The starting design is a nanobody directed at a bacterial HicB family protein. Its CDR3 lies between a strand and an acidic helix of the target, with CDR1 against that helix and CDR2 over the neighbouring strands. All structures and binding effects here come from evaluating computer-built interfaces, not from measurement.

Target: MKDFLEYKDYLGSVHFNADDEIFYGKIECIDDLISFEGNTVNDLKTAFIEAVEDYIELCKEAGKPAEKSYKGSFNIRISPAIHKKAKRQAIMQGISLNQFIQQAVEQAVTYNARQI

Starting nanobody: QVQLQESGGGLVQAGGSLRLSCAASGRTDRIKTMGWFRKAPGKEREFVAAIKLFGDRLYYADSVKGRFAFSRDNAKNTVYLQMNSLKPEDTAVYYCVAIRLSLEVIDDPKNFHYWGQGTQVTVSS

Folding the sequences together gives this model.
């Protein structure tokens, strides 16, 4: 996973800001919008670990969950052509569009989990 | 544990100036973001200004841009808010805020863990 850091089951994205000449990232899959920065790759990695540790501690002190709540419902935007093809496939298989999308997503995340 | 102590509030005539100070003490080495919020009677807490300490990046609410200037003295763990061209609508309790995280959303008071006691600024017409 070329552009991500991992620590204690948190993912951190990795980016470079050319105007400021810094590395930065964001902690993914949480409700809060937390970033971290570094002037070098090693500084960025350290900043990520510290951000995760500080986030966990502050959530504990505030009595709030440290990760994103997922209810299984979300909105997507896909091309009209793919939308039509997905609907057709769902009809041919005798399932709803929602069921077809869930199966496709399950397959995709199962495949990616095997590559970790 | 971070403690924040504001000072410099007071009564001033419209068009005047005040300089607020906020001294941080305790575990200040991990502070990533500091800022100012204000609360006027009958209004919700309003973002005024913030600094992300990495790179000294400054952010201002539109209502104060060009009139207020945020600065810091890293050696003294102190931040300042220079308030110029004050208006009666600037009347509020001003709170210094801090957190040990680099926030993407810096204008939401719920995102700041450490708050000072507040200092009253009153601008007479």
């Amino acid at each position: 996973m070329k552009d991500f850091l991992e620590y204690k089951d948190y993912l951190g994205s990795v980016h470079f800001n050319a105007d400021d000449e810094i590395f930065y990232g964001k902690i993914e899959c949480i409700d809060d919008l937390i970033s971290f920065e570094g002037n070098t790759v090693n500084d960025l990695k350290t900043a990520f670990i510290e951000a995760v540790e500080d986030y966990i501690e502050l959530c504990k002190e505030a009595g709030k969950p440290a990760e994103k709540s997922y209810k299984g419902s979300f909105n997507i935007r896909i091309s009209p052509a793919i939308h039509k093809k997905a609907k057709r496939q769902a009809i041919m298989q005798g399932i709803s569009l929602n069921q077809f999308i869930q199966q496709a997503v399950e397959q995709a995340v199962t495949y990616n989990a095997r590559q970790i | 544990q971070v403690q924040l102590q504001e000072s410099g509030g007071g009564l001033v005539q419209a068009g005047g100036s005040l300089r607020l100070s906020c001294a941080a003490s305790g575990r200040t080495d991990r502070i990533k973001t500091m800022g100012w919020f204000r609360k006027a009677p009958g209004k919700e807490r309003e973002f005024v200004a913030a600094i992300k300490l990495f790179g000294d990046r400054l952010y201002y609410a539109d209502s104060v841009k060009g009139r207020f200037a945020f600065s810091r003295d890293n050696a003294k763990n102190t931040v300042y808010l220079q308030m110029n061209s004050l208006k009666p609508e600037d009347t509020a309790v001003y709170y210094c805020v801090a957190i040990r995280l680099s926030l993407e959303v810096i204008d939401d008071p719920k995102n700041f863990h450490y708050w000072g006691q507040g200092t009253q600024v009153t601008v007479s017409s």

Numbering is sequential along each chain. Each round mutates the current lead, initially this nanobody, and is judged against it.

Q: What happens to predicted affinity when Arg30→Trp, Arg57→Tyr, Leu101→Phe and Glu104→Lys enter the binder?

A: It falls. In the lead, Arg30, Arg57 and Glu104 form salt bridges with target Asp54, Asp20 and Lys26, respectively, while Leu101 nestles among target Ile34, Ala51, Asp54, Tyr55 and Leu58. The variant cannot be placed reliably. Lost charge pairing or crowding could be responsible.

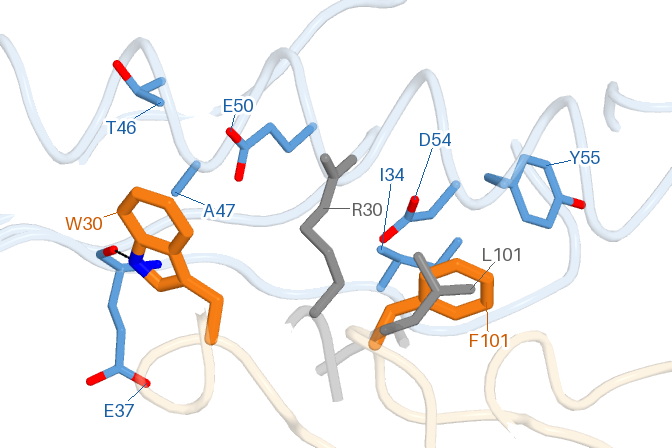
Leu101→Phe and Arg30→Trp near target Ile34, Glu50, Asp54 and Tyr55, with old side chains gray, new ones orange and target residues blue. These views use one predicted model apiece and draw its polar contacts as dashes; the discussion ignores those that don't recur across predictions.

Q: If I introduce Leu103→Val and Val105→Ile, does predicted binding go down?

A: No, it holds about steady. Both CDR3 positions originally graze target Leu33. Val103 also brushes Ile34, and Ile105 packs against Leu33, but these modest hydrophobic swaps seem to add little. The lead stays.

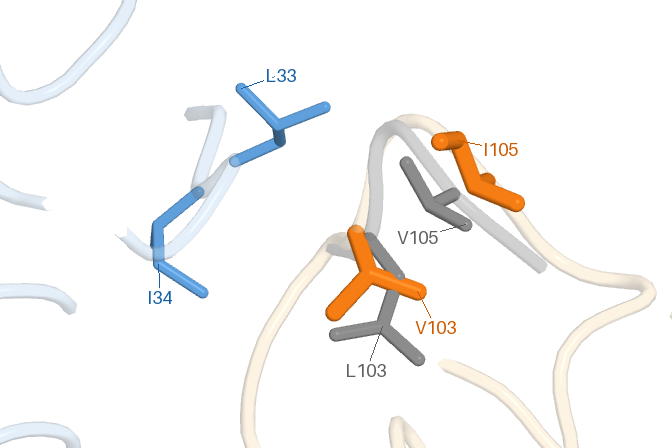
Leu103→Val and Val105→Ile beside target Leu33 and Ile34.

Q: Is the variant with Phe54→Tyr, Arg57→Leu, Ile99→Tyr and Asn111→Phe modelled as better, worse or a tie?

A: Worse. Phe54 in CDR2 normally covers target Ile22, Glu37, Gly38 and Asn39. Arg57 pairs with target Asp20, Ile99 meets target Leu58, and Asn111 has no regular partner. No trustworthy pose emerges, and no single mutation can be blamed.

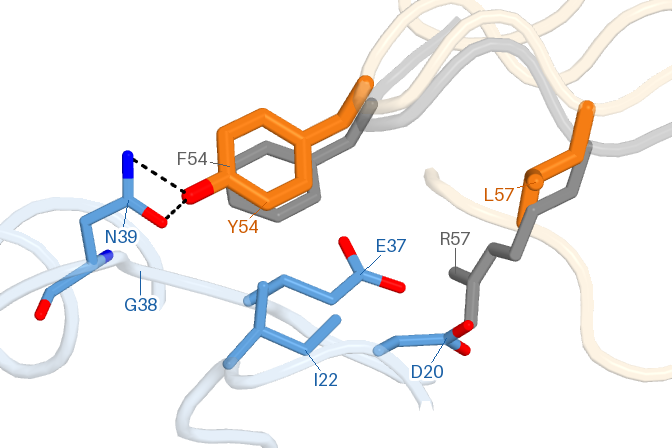
Phe54→Tyr and Arg57→Leu near target Asp20, Ile22, Glu37 and Asn39.

Q: By your best estimate, does Ser102→Arg strengthen, weaken or preserve binding?

A: It weakens it, by this estimate. Ser102 in CDR3 pairs backbone to backbone with target Ser35 and hydrogen-bonds through its hydroxyl to Ser35 and Glu37. The variant's placement is uncertain. Arginine is probably too bulky this close to the strand, despite the nearby acid.

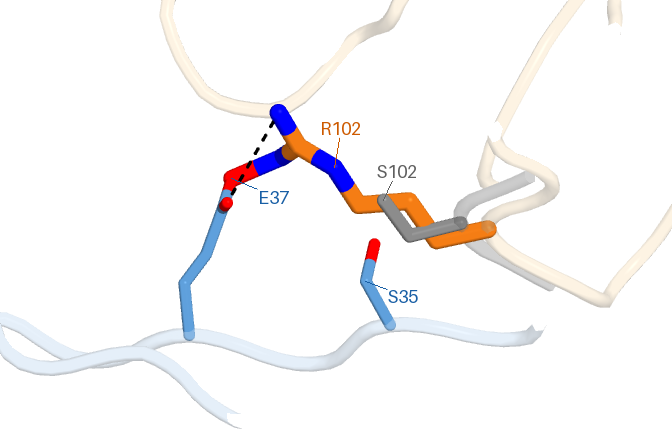
Ser102→Arg beside target Ser35 and Glu37.

Q: What's the computed verdict on Phe54→Ser?

A: Unfavourable, with weaker predicted binding. The model finds no convincing arrangement. Serine presumably cannot cover the target patch around Ile22 and Gly38 as a flat ring does.

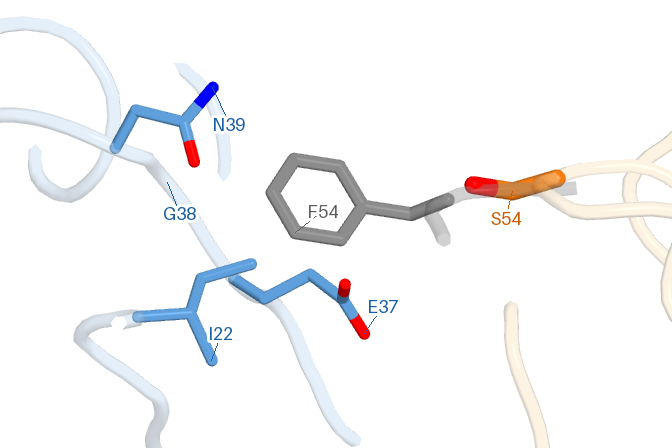
Phe54→Ser over target Ile22, Glu37, Gly38 and Asn39.

Q: What happens to modelled affinity with Arg30→Met, Phe54→Met, Leu103→Tyr and Tyr114→Phe?

A: It falls. Leu103 and Tyr114 only skim target Leu33 and Leu58, whereas the methionines replace a salt-bridging arginine and a well-packed ring. Those losses are likelier causes, though without a dependable pose this remains a guess.

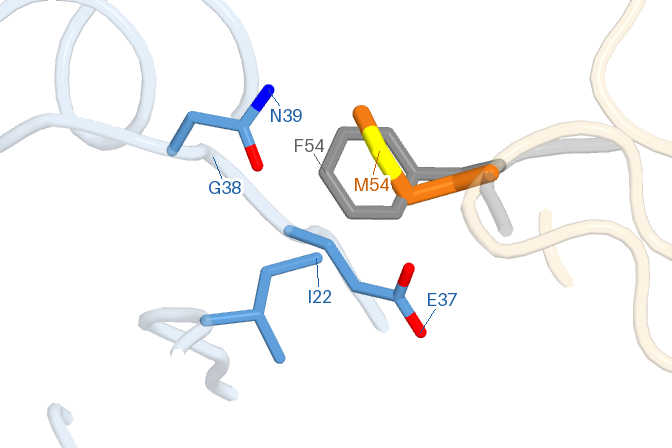
Phe54→Met against target Ile22, Glu37, Gly38 and Asn39.

Q: If I introduce Tyr114→Met alone, does expected binding drop?

A: No, it stays about level. The light touch on target Leu58 disappears, as do binder Glu104's salt bridge to Lys26 and binder His113's hydrogen bond to Glu61. These contacts appear dispensable. The lead is unchanged.

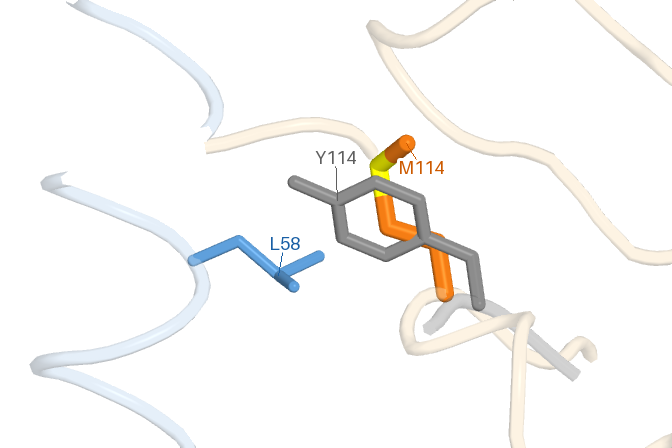
Tyr114→Met near target Leu58.

Q: How would you tag the prediction for Phe54→Asp: better, worse or tie?

A: Worse. The ring gives way to a short acid, and the binding geometry becomes unclear. Besides losing packing, aspartate may be repelled by target Glu37.

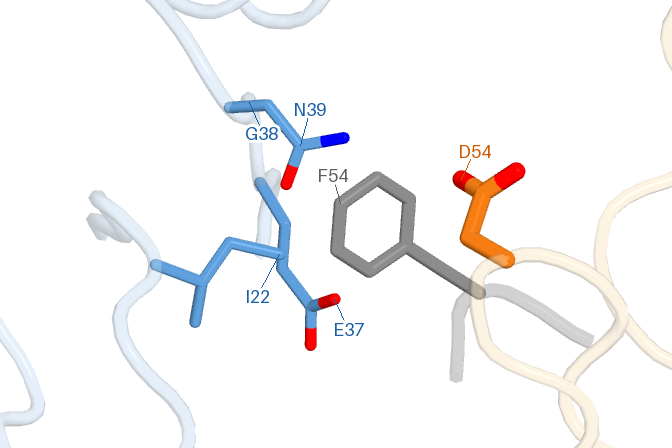
Phe54→Asp near target Ile22, Glu37, Gly38 and Asn39.

Q: Would you estimate that Arg30→Phe strengthens, weakens or preserves binding?

A: It is expected to weaken it. Arg30 in CDR1 rests on target Glu50 and forms a salt bridge with target Asp54. The variant has no secure pose, plausibly because a neutral ring cannot complement this acidic helix face.

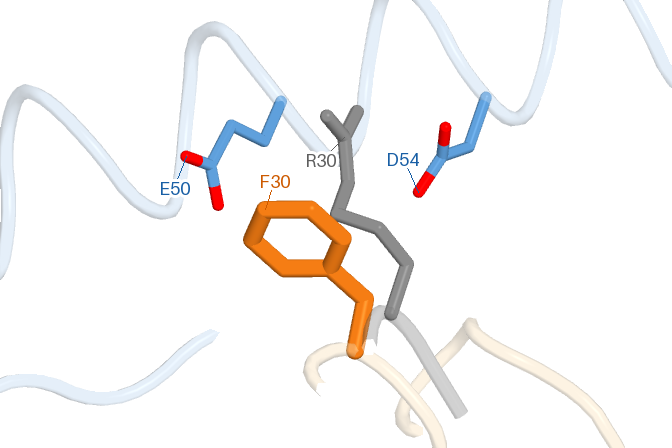
Arg30→Phe facing target Glu50 and Asp54.

Q: What's the verdict on Arg30→Lys, Lys32→Leu, Phe54→His and Leu101→Lys?

A: Unfavourable, with binding predicted to weaken. Position 30 keeps its charge, but Lys32, which grazes target Glu50, loses its own. Phe54 turns more polar, and Leu101's largely hydrophobic niche would receive a charge. That could be costly, but the pose is too doubtful to tell.

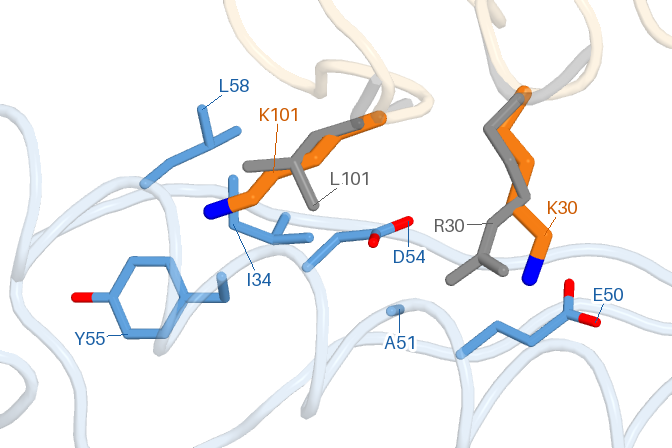
Leu101→Lys and Arg30→Lys, overlaid on the lead's pose, near target Ile34, Glu50, Asp54, Tyr55 and Leu58.

Q: What happens to predicted affinity when Gly55→Arg is introduced?

A: It rises. This CDR2 glycine makes no lasting contact, whereas arginine hydrogen-bonds to target Asn39 and the backbone of target Asp20. Its reach and hydrogen-bond donors seem well suited to this acidic corner. The variant becomes the current lead.

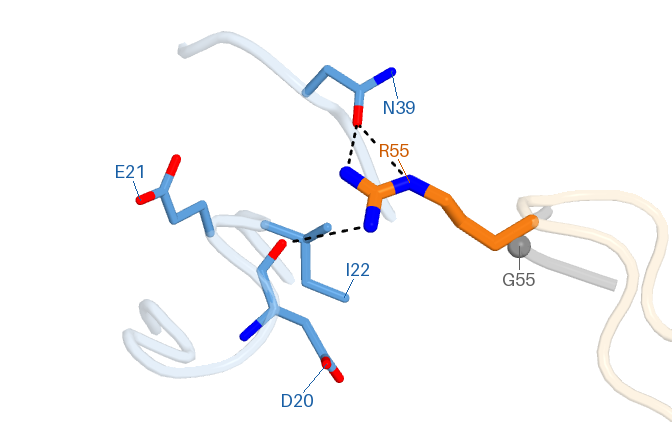
Gly55→Arg near target Asp20, Glu21, Ile22 and Asn39.

Q: If I add Arg27→Gln, Phe54→Leu, Ser102→Asp and Tyr114→Asn, does modelled binding go down?

A: Yes, it drops. Gln27 loses arginine's salt bridge to target Glu57, Leu54 retains only Glu37 from the ring's patch, and Asn114 leaves the target. Asp102 keeps the backbone pairing with Ser35 but sits near Glu37's like charge. Binder Arg55 gains a salt bridge to Glu37 while releasing Asp20, and binder Gln1 and Lys32 lose polar contacts. The cost may be shared.

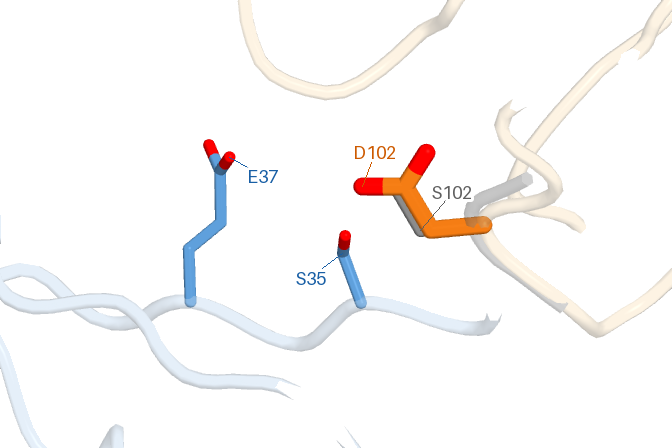
Ser102→Asp beside target Ser35 and Glu37.

Q: Better, worse or tie: what is predicted for Arg30→His, Phe54→Leu, Arg55→Met and Ser102→Gly?

A: Far worse. Together these remove the arginines that engage target Asp54, Asp20 and Asn39, the ring over Gly38, and the hydroxyl beside Ser35. No credible pose remains, perhaps because several anchors go at once.

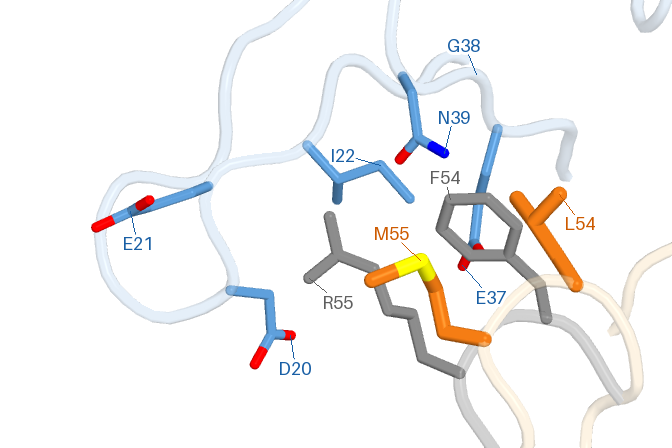
Phe54→Leu and Arg55→Met near target Asp20, Ile22, Glu37 and Asn39.

Q: By your estimate, do Leu103→Tyr and Glu104→Tyr strengthen, weaken or preserve binding?

A: They strengthen it, by this estimate. Tyr103 packs against target Asp32 and Ile34, where leucine made only glancing contact. Tyr104 keeps the backbone bond to target Leu33 and extends its packing to Lys26, Ile34 and Ser35. The broad rings apparently outweigh losses elsewhere, including Arg27's salt bridge and Ser102's bond to target Glu37. Both mutations join the lead, their separate contributions unknown.

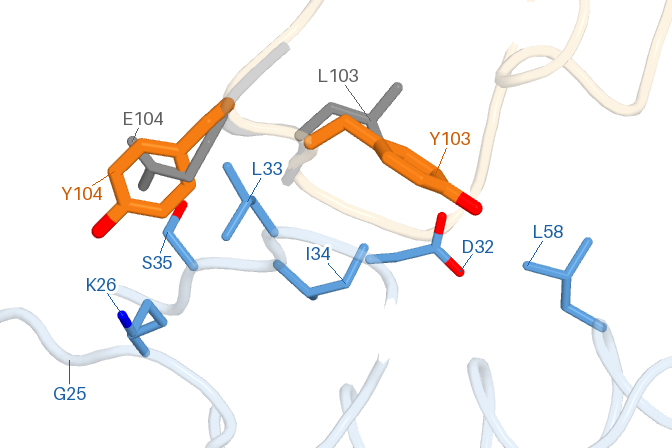
Leu103→Tyr and Glu104→Tyr against target Lys26, Asp32, Leu33, Ile34 and Ser35.

Q: What's the verdict on Phe54→Gly?

A: Strongly unfavourable, with much weaker predicted binding. The model cannot settle on a placement. Glycine leaves no side chain to cover target Ile22 and Gly38 and may loosen CDR2, suggesting that the ring still matters in this improved lead.

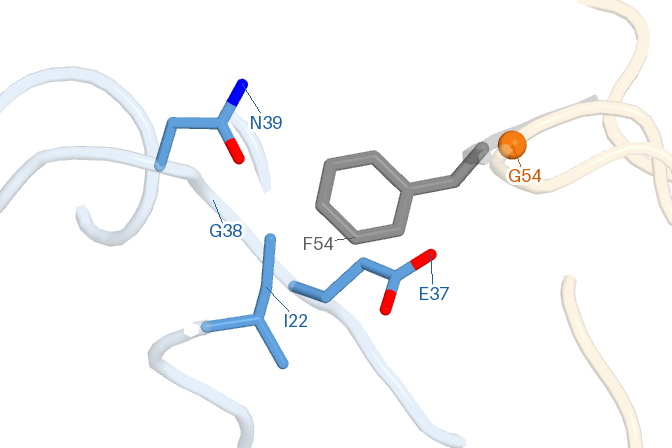
Phe54→Gly over target Ile22, Glu37, Gly38 and Asn39.

Q: What happens to computed affinity with Ile99→Thr, Ile106→Val, Lys110→Asn and Phe112→Tyr?

A: It rises. None of these CDR3 positions touches the target consistently, either in the current lead or after mutation. Binder Arg100 gains packing against target Leu58, perhaps through a shift in the loop, but the contacts do not fully explain the gain. All four are kept.

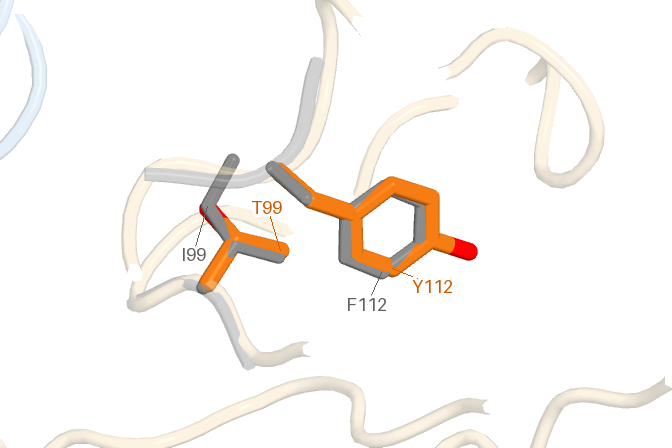
Ile99→Thr and Phe112→Tyr, with no target residue close enough to draw.

That variant is the best overall. It is predicted to bind far better than the start, with moderate confidence in its interface, and carries Gly55→Arg, Ile99→Thr, Leu103→Tyr, Glu104→Tyr, Ile106→Val, Lys110→Asn and Phe112→Tyr.

Final nanobody: QVQLQESGGGLVQAGGSLRLSCAASGRTDRIKTMGWFRKAPGKEREFVAAIKLFRDRLYYADSVKGRFAFSRDNAKNTVYLQMNSLKPEDTAVYYCVATRLSYYVVDDPNNYHYWGQGTQVTVSS

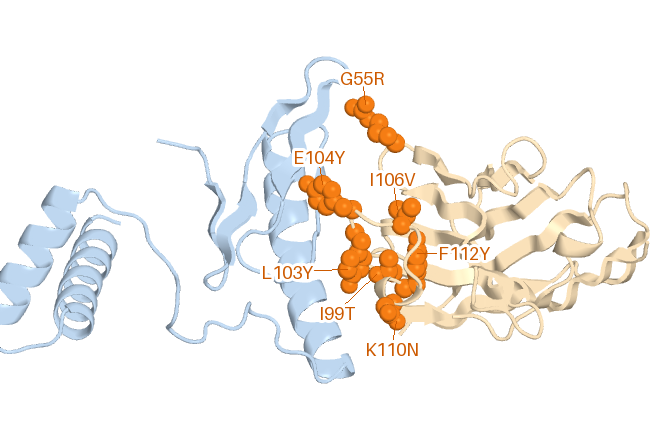
The final complex, with the target pale blue, the binder pale orange and changed side chains as orange spheres.

The predictions favour positive binder residues along the target's acidic helix: Arg27, Arg30, Lys32 and Arg100 facing Glu50, Asp54 and Glu57. In CDR2, they favour Phe54 lying across target Ile22 and Gly38, with Arg55 donating hydrogen bonds beside it. In CDR3, they favour hydrophobic Leu101 between target Ile34 and the helix, small polar Ser102 against the target strand, and tyrosines at 103 and 104 covering target Asp32 to Ser35. Binder positions 105 and 114 appear more tolerant.

The modelling argues against shrinking Phe54, replacing Arg30 with a neutral ring, putting a bulky residue at 102, or bringing acids near target Glu37. Charging position 101 also looks risky, though it is never tested alone.